The starting design is a 122-residue nanobody modelled against a bacterial G:T/U mismatch-specific DNA glycosylase.

Target sequence: MIEGFNPIIDKNCEILILGTMPGEVSLKKQEYYASERNQFWKVIFSIFGEEMDDDNYESKKAFLLNNKIAIWDVLKSCDRENSSDSNIKNPVANDFKSLYINYPNLKSIYFNGKKAEVFYKRLVVKNVNKDDLSLFNLPSTSPANAVKLEDKENEWRRILLPLKG

Starting nanobody: QVQLVESGGGSVQPGESLRLSCQASGRAVSALMVAWYRQAPGKQRELVARISRRGVAMYGDSAWGRFTISRDNTRNTVYLQMTSLNVEDTAVYYCNGLDFRAPRDGKLASYWGRGTQVTVSS

In silico complex, binder last:
Amino acid sequence: MIEGFNPIIDKNCEILILGTMPGEVSLKKQEYYASERNQFWKVIFSIFGEEMDDDNYESKKAFLLNNKIAIWDVLKSCDRENSSDSNIKNPVANDFKSLYINYPNLKSIYFNGKKAEVFYKRLVVKNVNKDDLSLFNLPSTSPANAVKLEDKENEWRRILLPLKG
Amino acid sequence: QVQLVESGGGSVQPGESLRLSCQASGRAVSALMVAWYRQAPGKQRELVARISRRGVAMYGDSAWGRFTISRDNTRNTVYLQMTSLNVEDTAVYYCNGLDFRAPRDGKLASYWGRGTQVTVSS
Repeated sequence: MIEGFNPIIDKNCEILILGTMPGEVSLKKQEYYASERNQFWKVIFSIFGEEMDDDNYESKKAFLLNNKIAIWDVLKSCDRENSSDSNIKNPVANDFKSLYINYPNLKSIYFNGKKAEVFYKRLVVKNVNKDDLSLFNLPSTSPANAVKLEDKENEWRRILLPLKG
Repeated sequence: QVQLVESGGGSVQPGESLRLSCQASGRAVSALMVAWYRQAPGKQRELVARISRRGVAMYGDSAWGRFTISRDNTRNTVYLQMTSLNVEDTAVYYCNGLDFRAPRDGKLASYWGRGTQVTVSS
């Protein structure tokens, strides 16, 4: 059995990005998207016209929160062999009801990949009374996703509207 | 000590233009992601425009198509060119700089100017 992380979030956050469950490298380091092969941080900075100056995890978290972006995962715990989302057994969702009560400024959820969206709709939707959230899916930043980086960046950019550039 | 000082505010009639300046001292403006915010009386502060360290500009809905943010690193200054002003643009305009140097207590260093008043009235 593996357990996921607490969310990176504050009261000002308007956007919630959800993965499924931390990968093996992330669990070892206790950092979201810690694998060098995961493109999440590169994509996040790129859509703001920025590059990461260093690999300091605290700076990455601070950047998200400064831009009203929260991150979490759908699953609180599961049984999994390897880091593959296809091997997930006994999934238990995080407490999204409490999250939405404590963070009422959230307006939208962006799923980092289809698996996160499937688990959310299966495990969370019928227990959560938050009909005013908009749900969107983004191309996964996992290295297993062969979509070109530029195309991922374009999709991720649109979802951070209303800013126009 | 880092300071941001706004200037260029004033009173204008609808349809006129203003250029706001945000001059940095104690830090090169090239090291900052810079944003203009505004706050009208009784309203919350809103993002007007933001320019990355590499010069990529982004705009809020209220500014899109009318305002232009730009940076001049040689003058250590960021500008907000405002055109086609209307009464809803009346606000105090604030410059904000976000510093990517090492965070403290989970926050990036963030610098705020004291603001400059823009008033649009007929």

The nanobody's CDR2 lies along target F48 to D53, where binder R53 and R54 form salt bridges with an acidic loop. CDR3 rests on the target helix carrying E58 to N66, while the end of CDR2 and nearby framework residues meet the target's tail, L163 to G165. Numbering is sequential along each chain and follows no antibody scheme.

All structures and effects on binding here are computed, not measured. Each round alters the working design, the best so far, and is judged against it.

Binder L98 in CDR3 rests against target N66. Gain, loss or no change from L98N?

Prediction: No real change, so L98 stays. The asparagine hydrogen-bonds to target N66, suggesting that a polar contact can roughly replace nonpolar packing here.

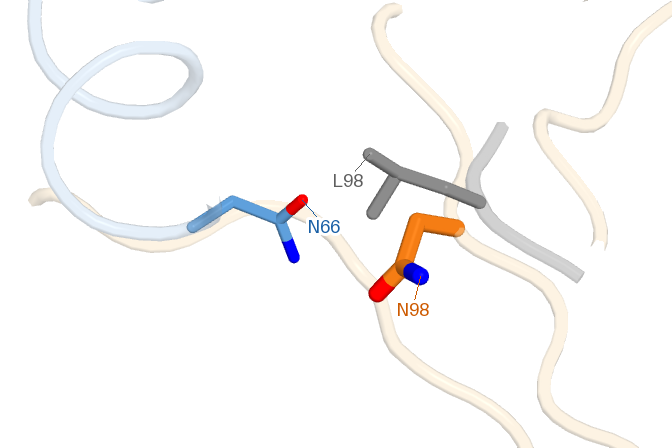
L98N beside target N66, with the old side chain gray, the new one orange and target residues blue. In every panel, a dashed line is a polar contact in that particular model; the discussion ignores those that don't recur across predictions.

Binder S52 lies against target G49 and E50, hydrogen-bonding to the G49 backbone, and binder L108 covers target S59, A62 and F63. Are S52E and L108F together likely to hurt the interaction?

Prediction: Yes, badly, and both are dropped. No reliable pose emerges, so new contacts cannot be read. Glutamate may be repelled by the acidic loop, or phenylalanine may crowd the helix, but their effects cannot be separated.

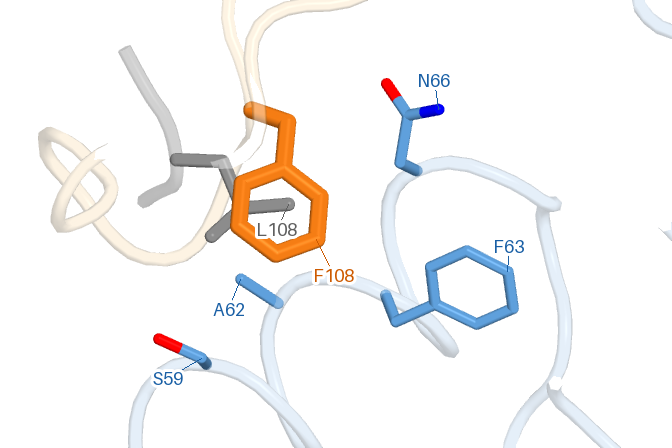
L108F with target S59, A62, F63 and N66.

Binder G106 in CDR3 only grazes target A62. What does G106S do to affinity?

Prediction: Reduces it sharply, so G106 stays. The serine brushes target E58, the pose shifts, and binder L47, Y59 and W64 lose contacts with the target's tail. Glycine may permit a loop shape that a side chain disfavors.

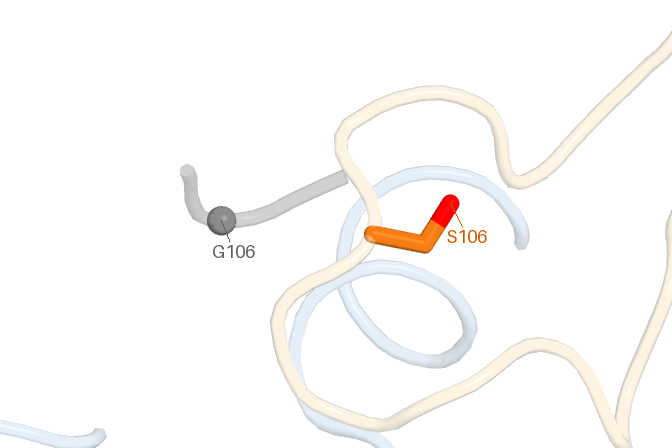
G106S, with the old binder laid onto the new pose.

Binder F100 in CDR3 nestles against target F45, E50 and F63. How is binding affected by F100Y?

Prediction: Negatively, and F100 is retained. Tyrosine still meets target E50 and F63 but loses F45, and binder L108 parts from target F63. The added hydroxyl probably fits poorly in this largely aromatic patch.

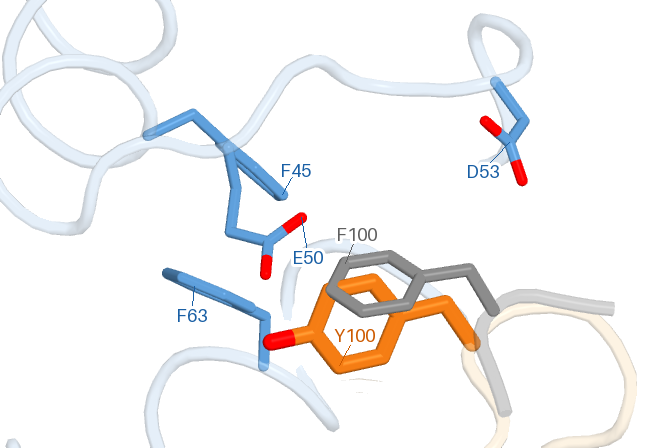
F100Y among target F45, E50, D53 and F63.

Binder R54 in CDR2 forms a salt bridge with target E51. Is R54K a gain, a loss or neither?

Prediction: A gain, and K54 enters the working design. Lysine makes the same salt bridge, so the contacts do not explain the improvement.

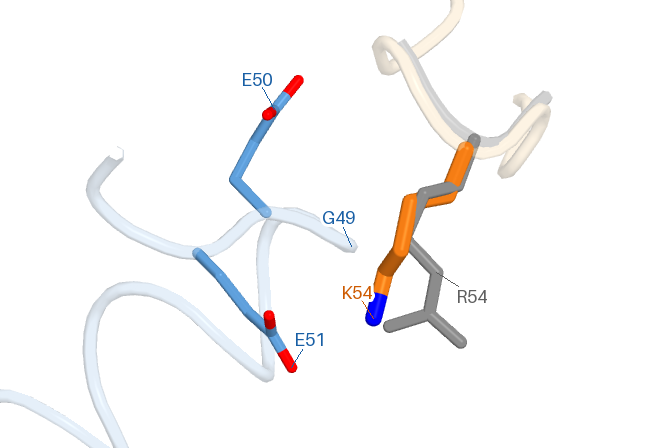
R54K beside target G49, E50 and E51.

Binder V56 in CDR2 touches target G49, while binder R104 in CDR3 has no lasting contact with the target. Would V56L with R104I harm the interaction?

Prediction: No, the pair should help, and both are carried forward. L56 reaches target F48 as well as G49, and binder M33 gains target F48 and F63. I104 still finds no regular partner. Added nonpolar packing may be the reason, though neither swap can be credited alone.

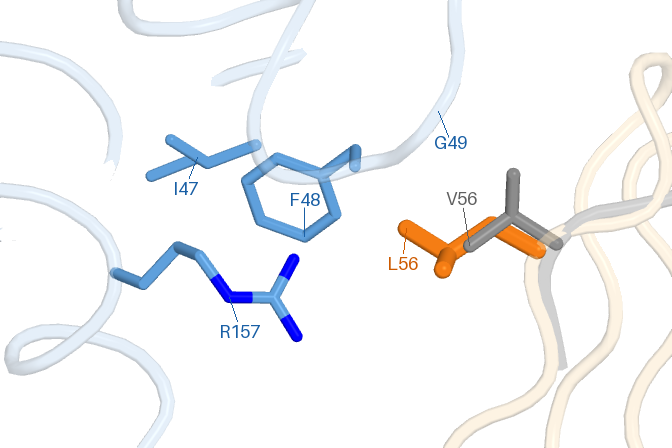
V56L with target I47, F48, G49 and R157.

Binder K54 lies against target E51 and pairs with its charge. What happens to affinity with K54S?

Prediction: It falls, so K54 stays. Serine hydrogen-bonds to the backbone of target G49, but the salt bridge is gone. A positive charge seems worth more beside this acidic loop than the new bond.

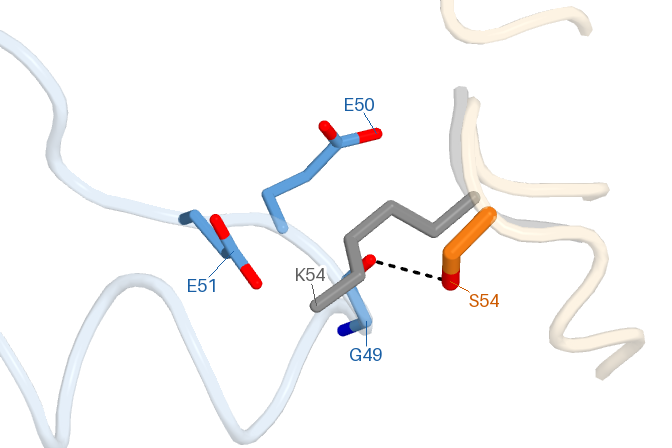
K54S beside target G49, E50 and E51.

Binder L108 in CDR3 sits on target A62 and F63. How does binding respond to L108Y?

Prediction: Negatively, and L108 is kept. Tyrosine covers target S59, A62 and F63 and hydrogen-bonds to the S59 backbone, while its own backbone bonds to target N66. Binder M33, L56 and M58 each lose some packing, although other contacts appear. The ring may be too bulky, but the contacts give no clear explanation.

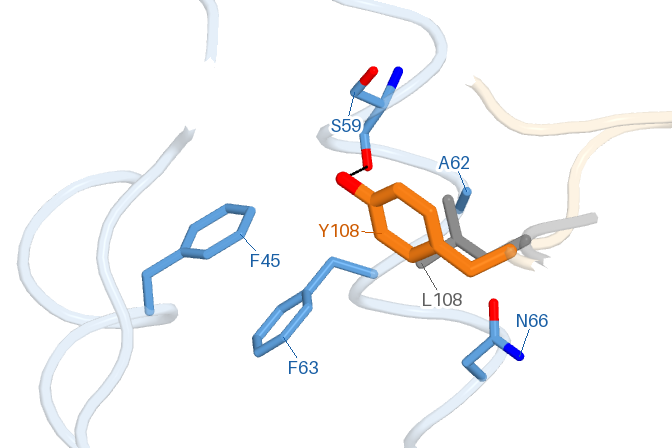
L108Y with target F45, S59, A62, F63 and N66.

Binder L56 touches target F48 and G49, and binder P103 in CDR3 rests on target E58, S59 and A62. Gain, loss or no change from L56I plus P103R?

Prediction: Essentially no change, and neither is adopted. I56 touches only target G49, while R103 lies against target E58 and hydrogen-bonds to S59. Both swaps may be tolerated, or their effects may cancel.

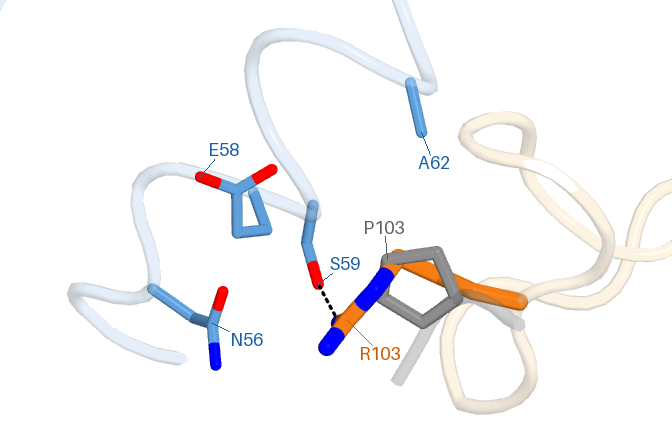
P103R with target N56, E58, S59 and A62.

Binder Y59, at the end of CDR2, shares a backbone-to-backbone hydrogen bond with target K164. Is Y59Q likely to hurt the interaction?

Prediction: Yes, it likely does, so Y59 stays. Glutamine makes no sustained target contact, and binder W64 loses target G165. Since the lost bond belongs to the main chain, the aromatic ring may serve to hold that backbone in place.

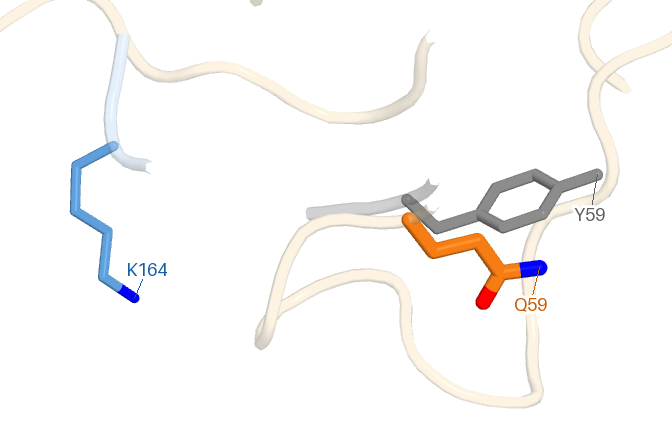
Y59Q near target K164.

Binder Y59 bonds to the backbone of target K164, and binder G106 skims target A62. What do Y59F and G106N together do to affinity?

Prediction: They reduce it greatly, and both are discarded. F59 keeps the backbone bond, N106 only brushes target E58 and A62, and binder M33 loses target F48 and F63. The earlier G106S result casts suspicion on replacing the glycine, though Y59F may contribute.

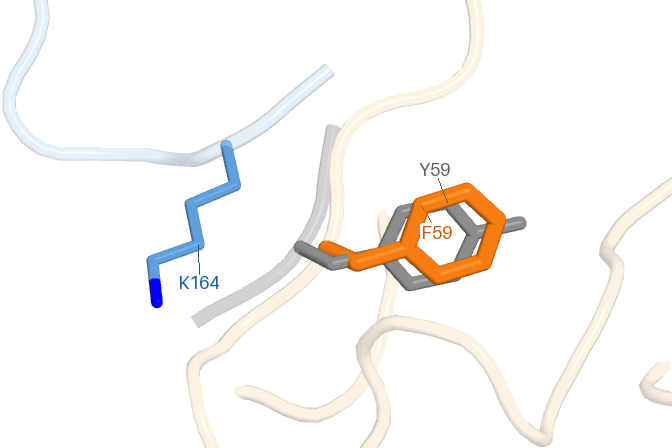
Y59F near target K164.

Binder L108 makes nonpolar contact with target A62 and F63. How is binding affected by L108K?

Prediction: Very negatively, so L108 remains. Lysine finds no stable hold on the target, and binder M33 and L56 both lose target F48. A charged group probably cannot settle on the greasy surface that leucine covers.

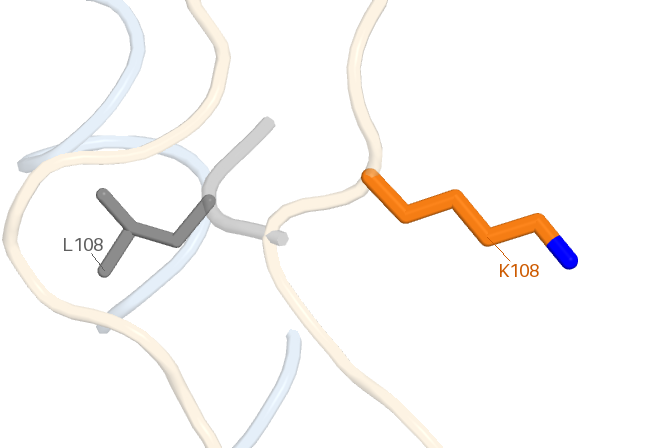
L108K, with the old binder superimposed on the new pose.

Binder K107 in CDR3 scarcely reaches target A62. Does K107Y bring a gain, a loss or no change?

Prediction: A gain, and Y107 joins the working design. It hydrogen-bonds to target D10 and lies across L65 and N66, while the backbone of binder L108 gains a bond to target N66. Tyrosine appears to suit this spot by offering a ring for the helix and a polar tip for the aspartate, outweighing some packing lost elsewhere.

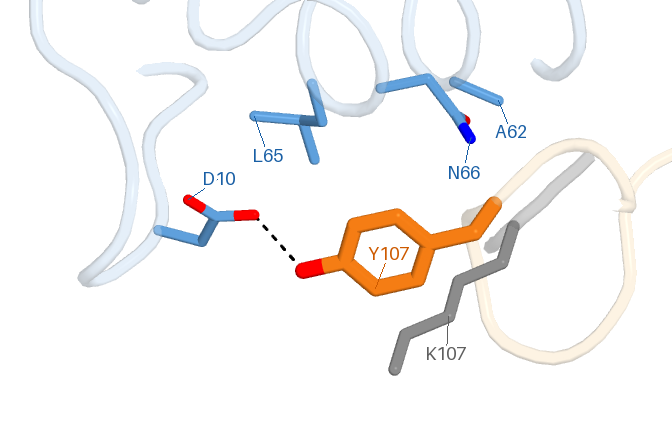
K107Y with target D10, A62, L65 and N66.

Binder Y59 holds the backbone of target K164, and binder Y107 engages target D10, L65 and N66. Would Y59F with Y107N weaken the interaction?

Prediction: Yes, severely, and both tyrosines stay. F59 again keeps its backbone bond, but N107 merely grazes target A62. Losing the contacts of Y107 is a plausible cause, although the effect of Y59F is not isolated.

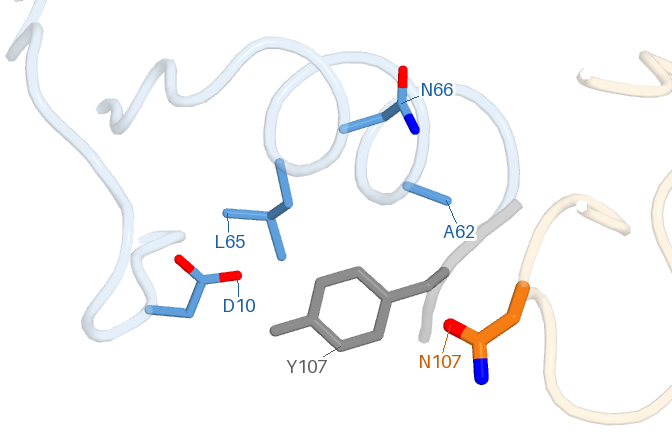
Y107N with target D10, A62, L65 and N66.

Binder L98 now touches target F63 and N66, and binder F100 meets target F45, E50 and F63. What do L98I and F100S do to affinity?

Prediction: They lower it steeply, and neither is kept. I98 retains only target N66, and S100 just brushes target S59. Serine probably leaves the aromatic patch uncovered, though the isoleucine may share the blame.

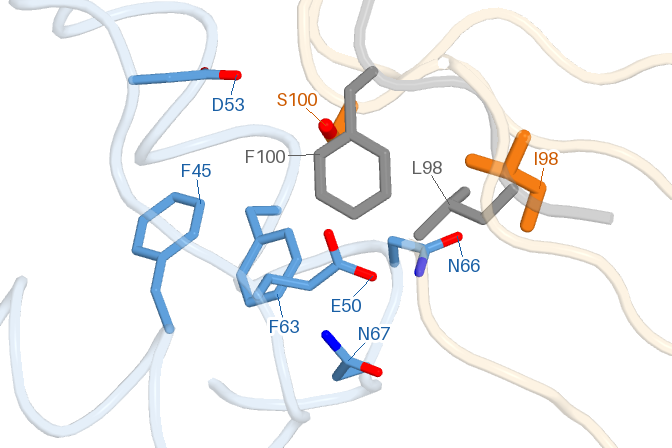
F100S and L98I with target F45, E50, D53, F63, N66 and N67.

Binder L56 now rests on target G49 alone. How does L56F affect binding?

Prediction: It doesn't, really, so L56 stays. Phenylalanine keeps target G49 and adds R157. There seems to be room for a ring here, but little benefit from it.

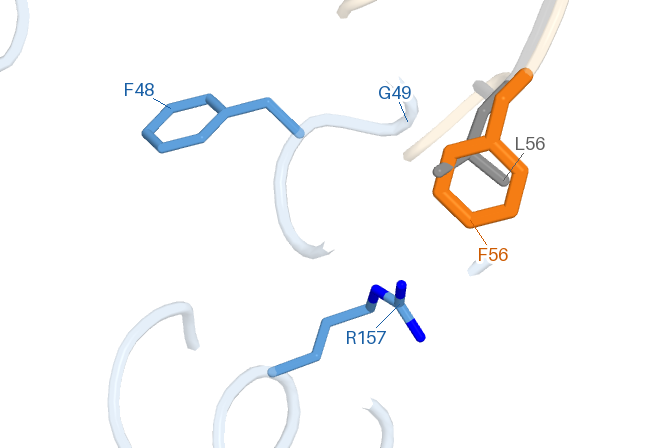
L56F with target F48, G49 and R157.

Binder K54 forms a salt bridge with target E51, while binder Y107 bonds to target D10 and covers L65 and N66. Gain, loss or no change from K54R plus Y107I?

Prediction: A large loss, and both are rejected. R54 keeps the salt bridge, but I107 only skims target A62, and binder L108 loses its backbone bond to target N66. Both swaps may cost something, since one undoes an earlier gain and the other removes the tyrosine's reach and hydroxyl.

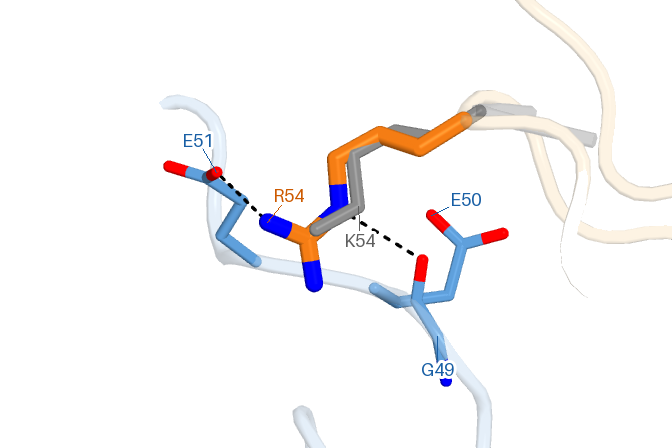
K54R beside target G49, E50 and E51.

The best design overall carries R54K, V56L, R104I and K107Y. It is predicted to bind far better than the starting nanobody, and its interface is modelled with confidence.

Final nanobody: QVQLVESGGGSVQPGESLRLSCQASGRAVSALMVAWYRQAPGKQRELVARISRKGLAMYGDSAWGRFTISRDNTRNTVYLQMTSLNVEDTAVYYCNGLDFRAPIDGYLASYWGRGTQVTVSS

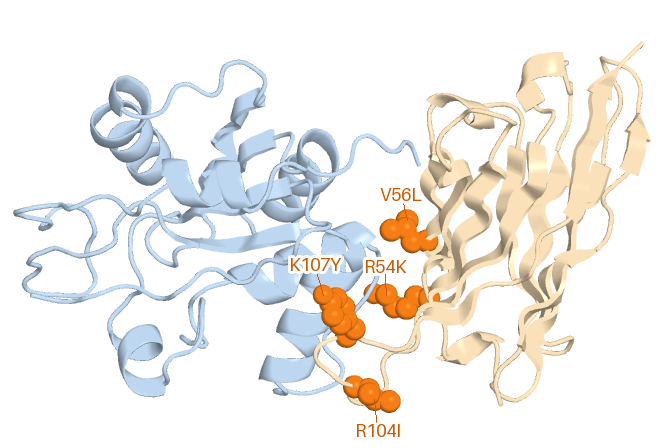
The final complex, with the target pale blue, the binder pale orange and side chains that differ from the start as orange spheres.

What does this target want from a binder? Along its acidic loop, the predictions favor positive charge: binder R53 pairs with target E50 and D53, and at binder position 54, facing target E51, lysine does better than arginine or serine. Nearby, the small binder S52 bonds to the target backbone, and binder position 56 accepts either leucine or phenylalanine. At the target's tail, binder L47, M58 and W64 supply packing, and Y59 supplies a backbone bond.

Along the target helix, the predictions favor nonpolar side chains of the appropriate size: binder F100 against target F45 and F63, and binder L108 against target A62 and F63. Binder Y107 extends that surface to target L65 and N66 and bonds to D10, while binder position 98 tolerates leucine or asparagine.

The changes they disfavor in the binder are tyrosine at 100, tyrosine or lysine at 108, glutamine at 59 and a side chain in place of G106, even though that glycine hardly meets the target. Glutamate at 52, phenylalanine at 59 or 108, isoleucine at 98, serine at 100 and asparagine or isoleucine at 107 also call for caution, though the evidence against them comes only from paired swaps.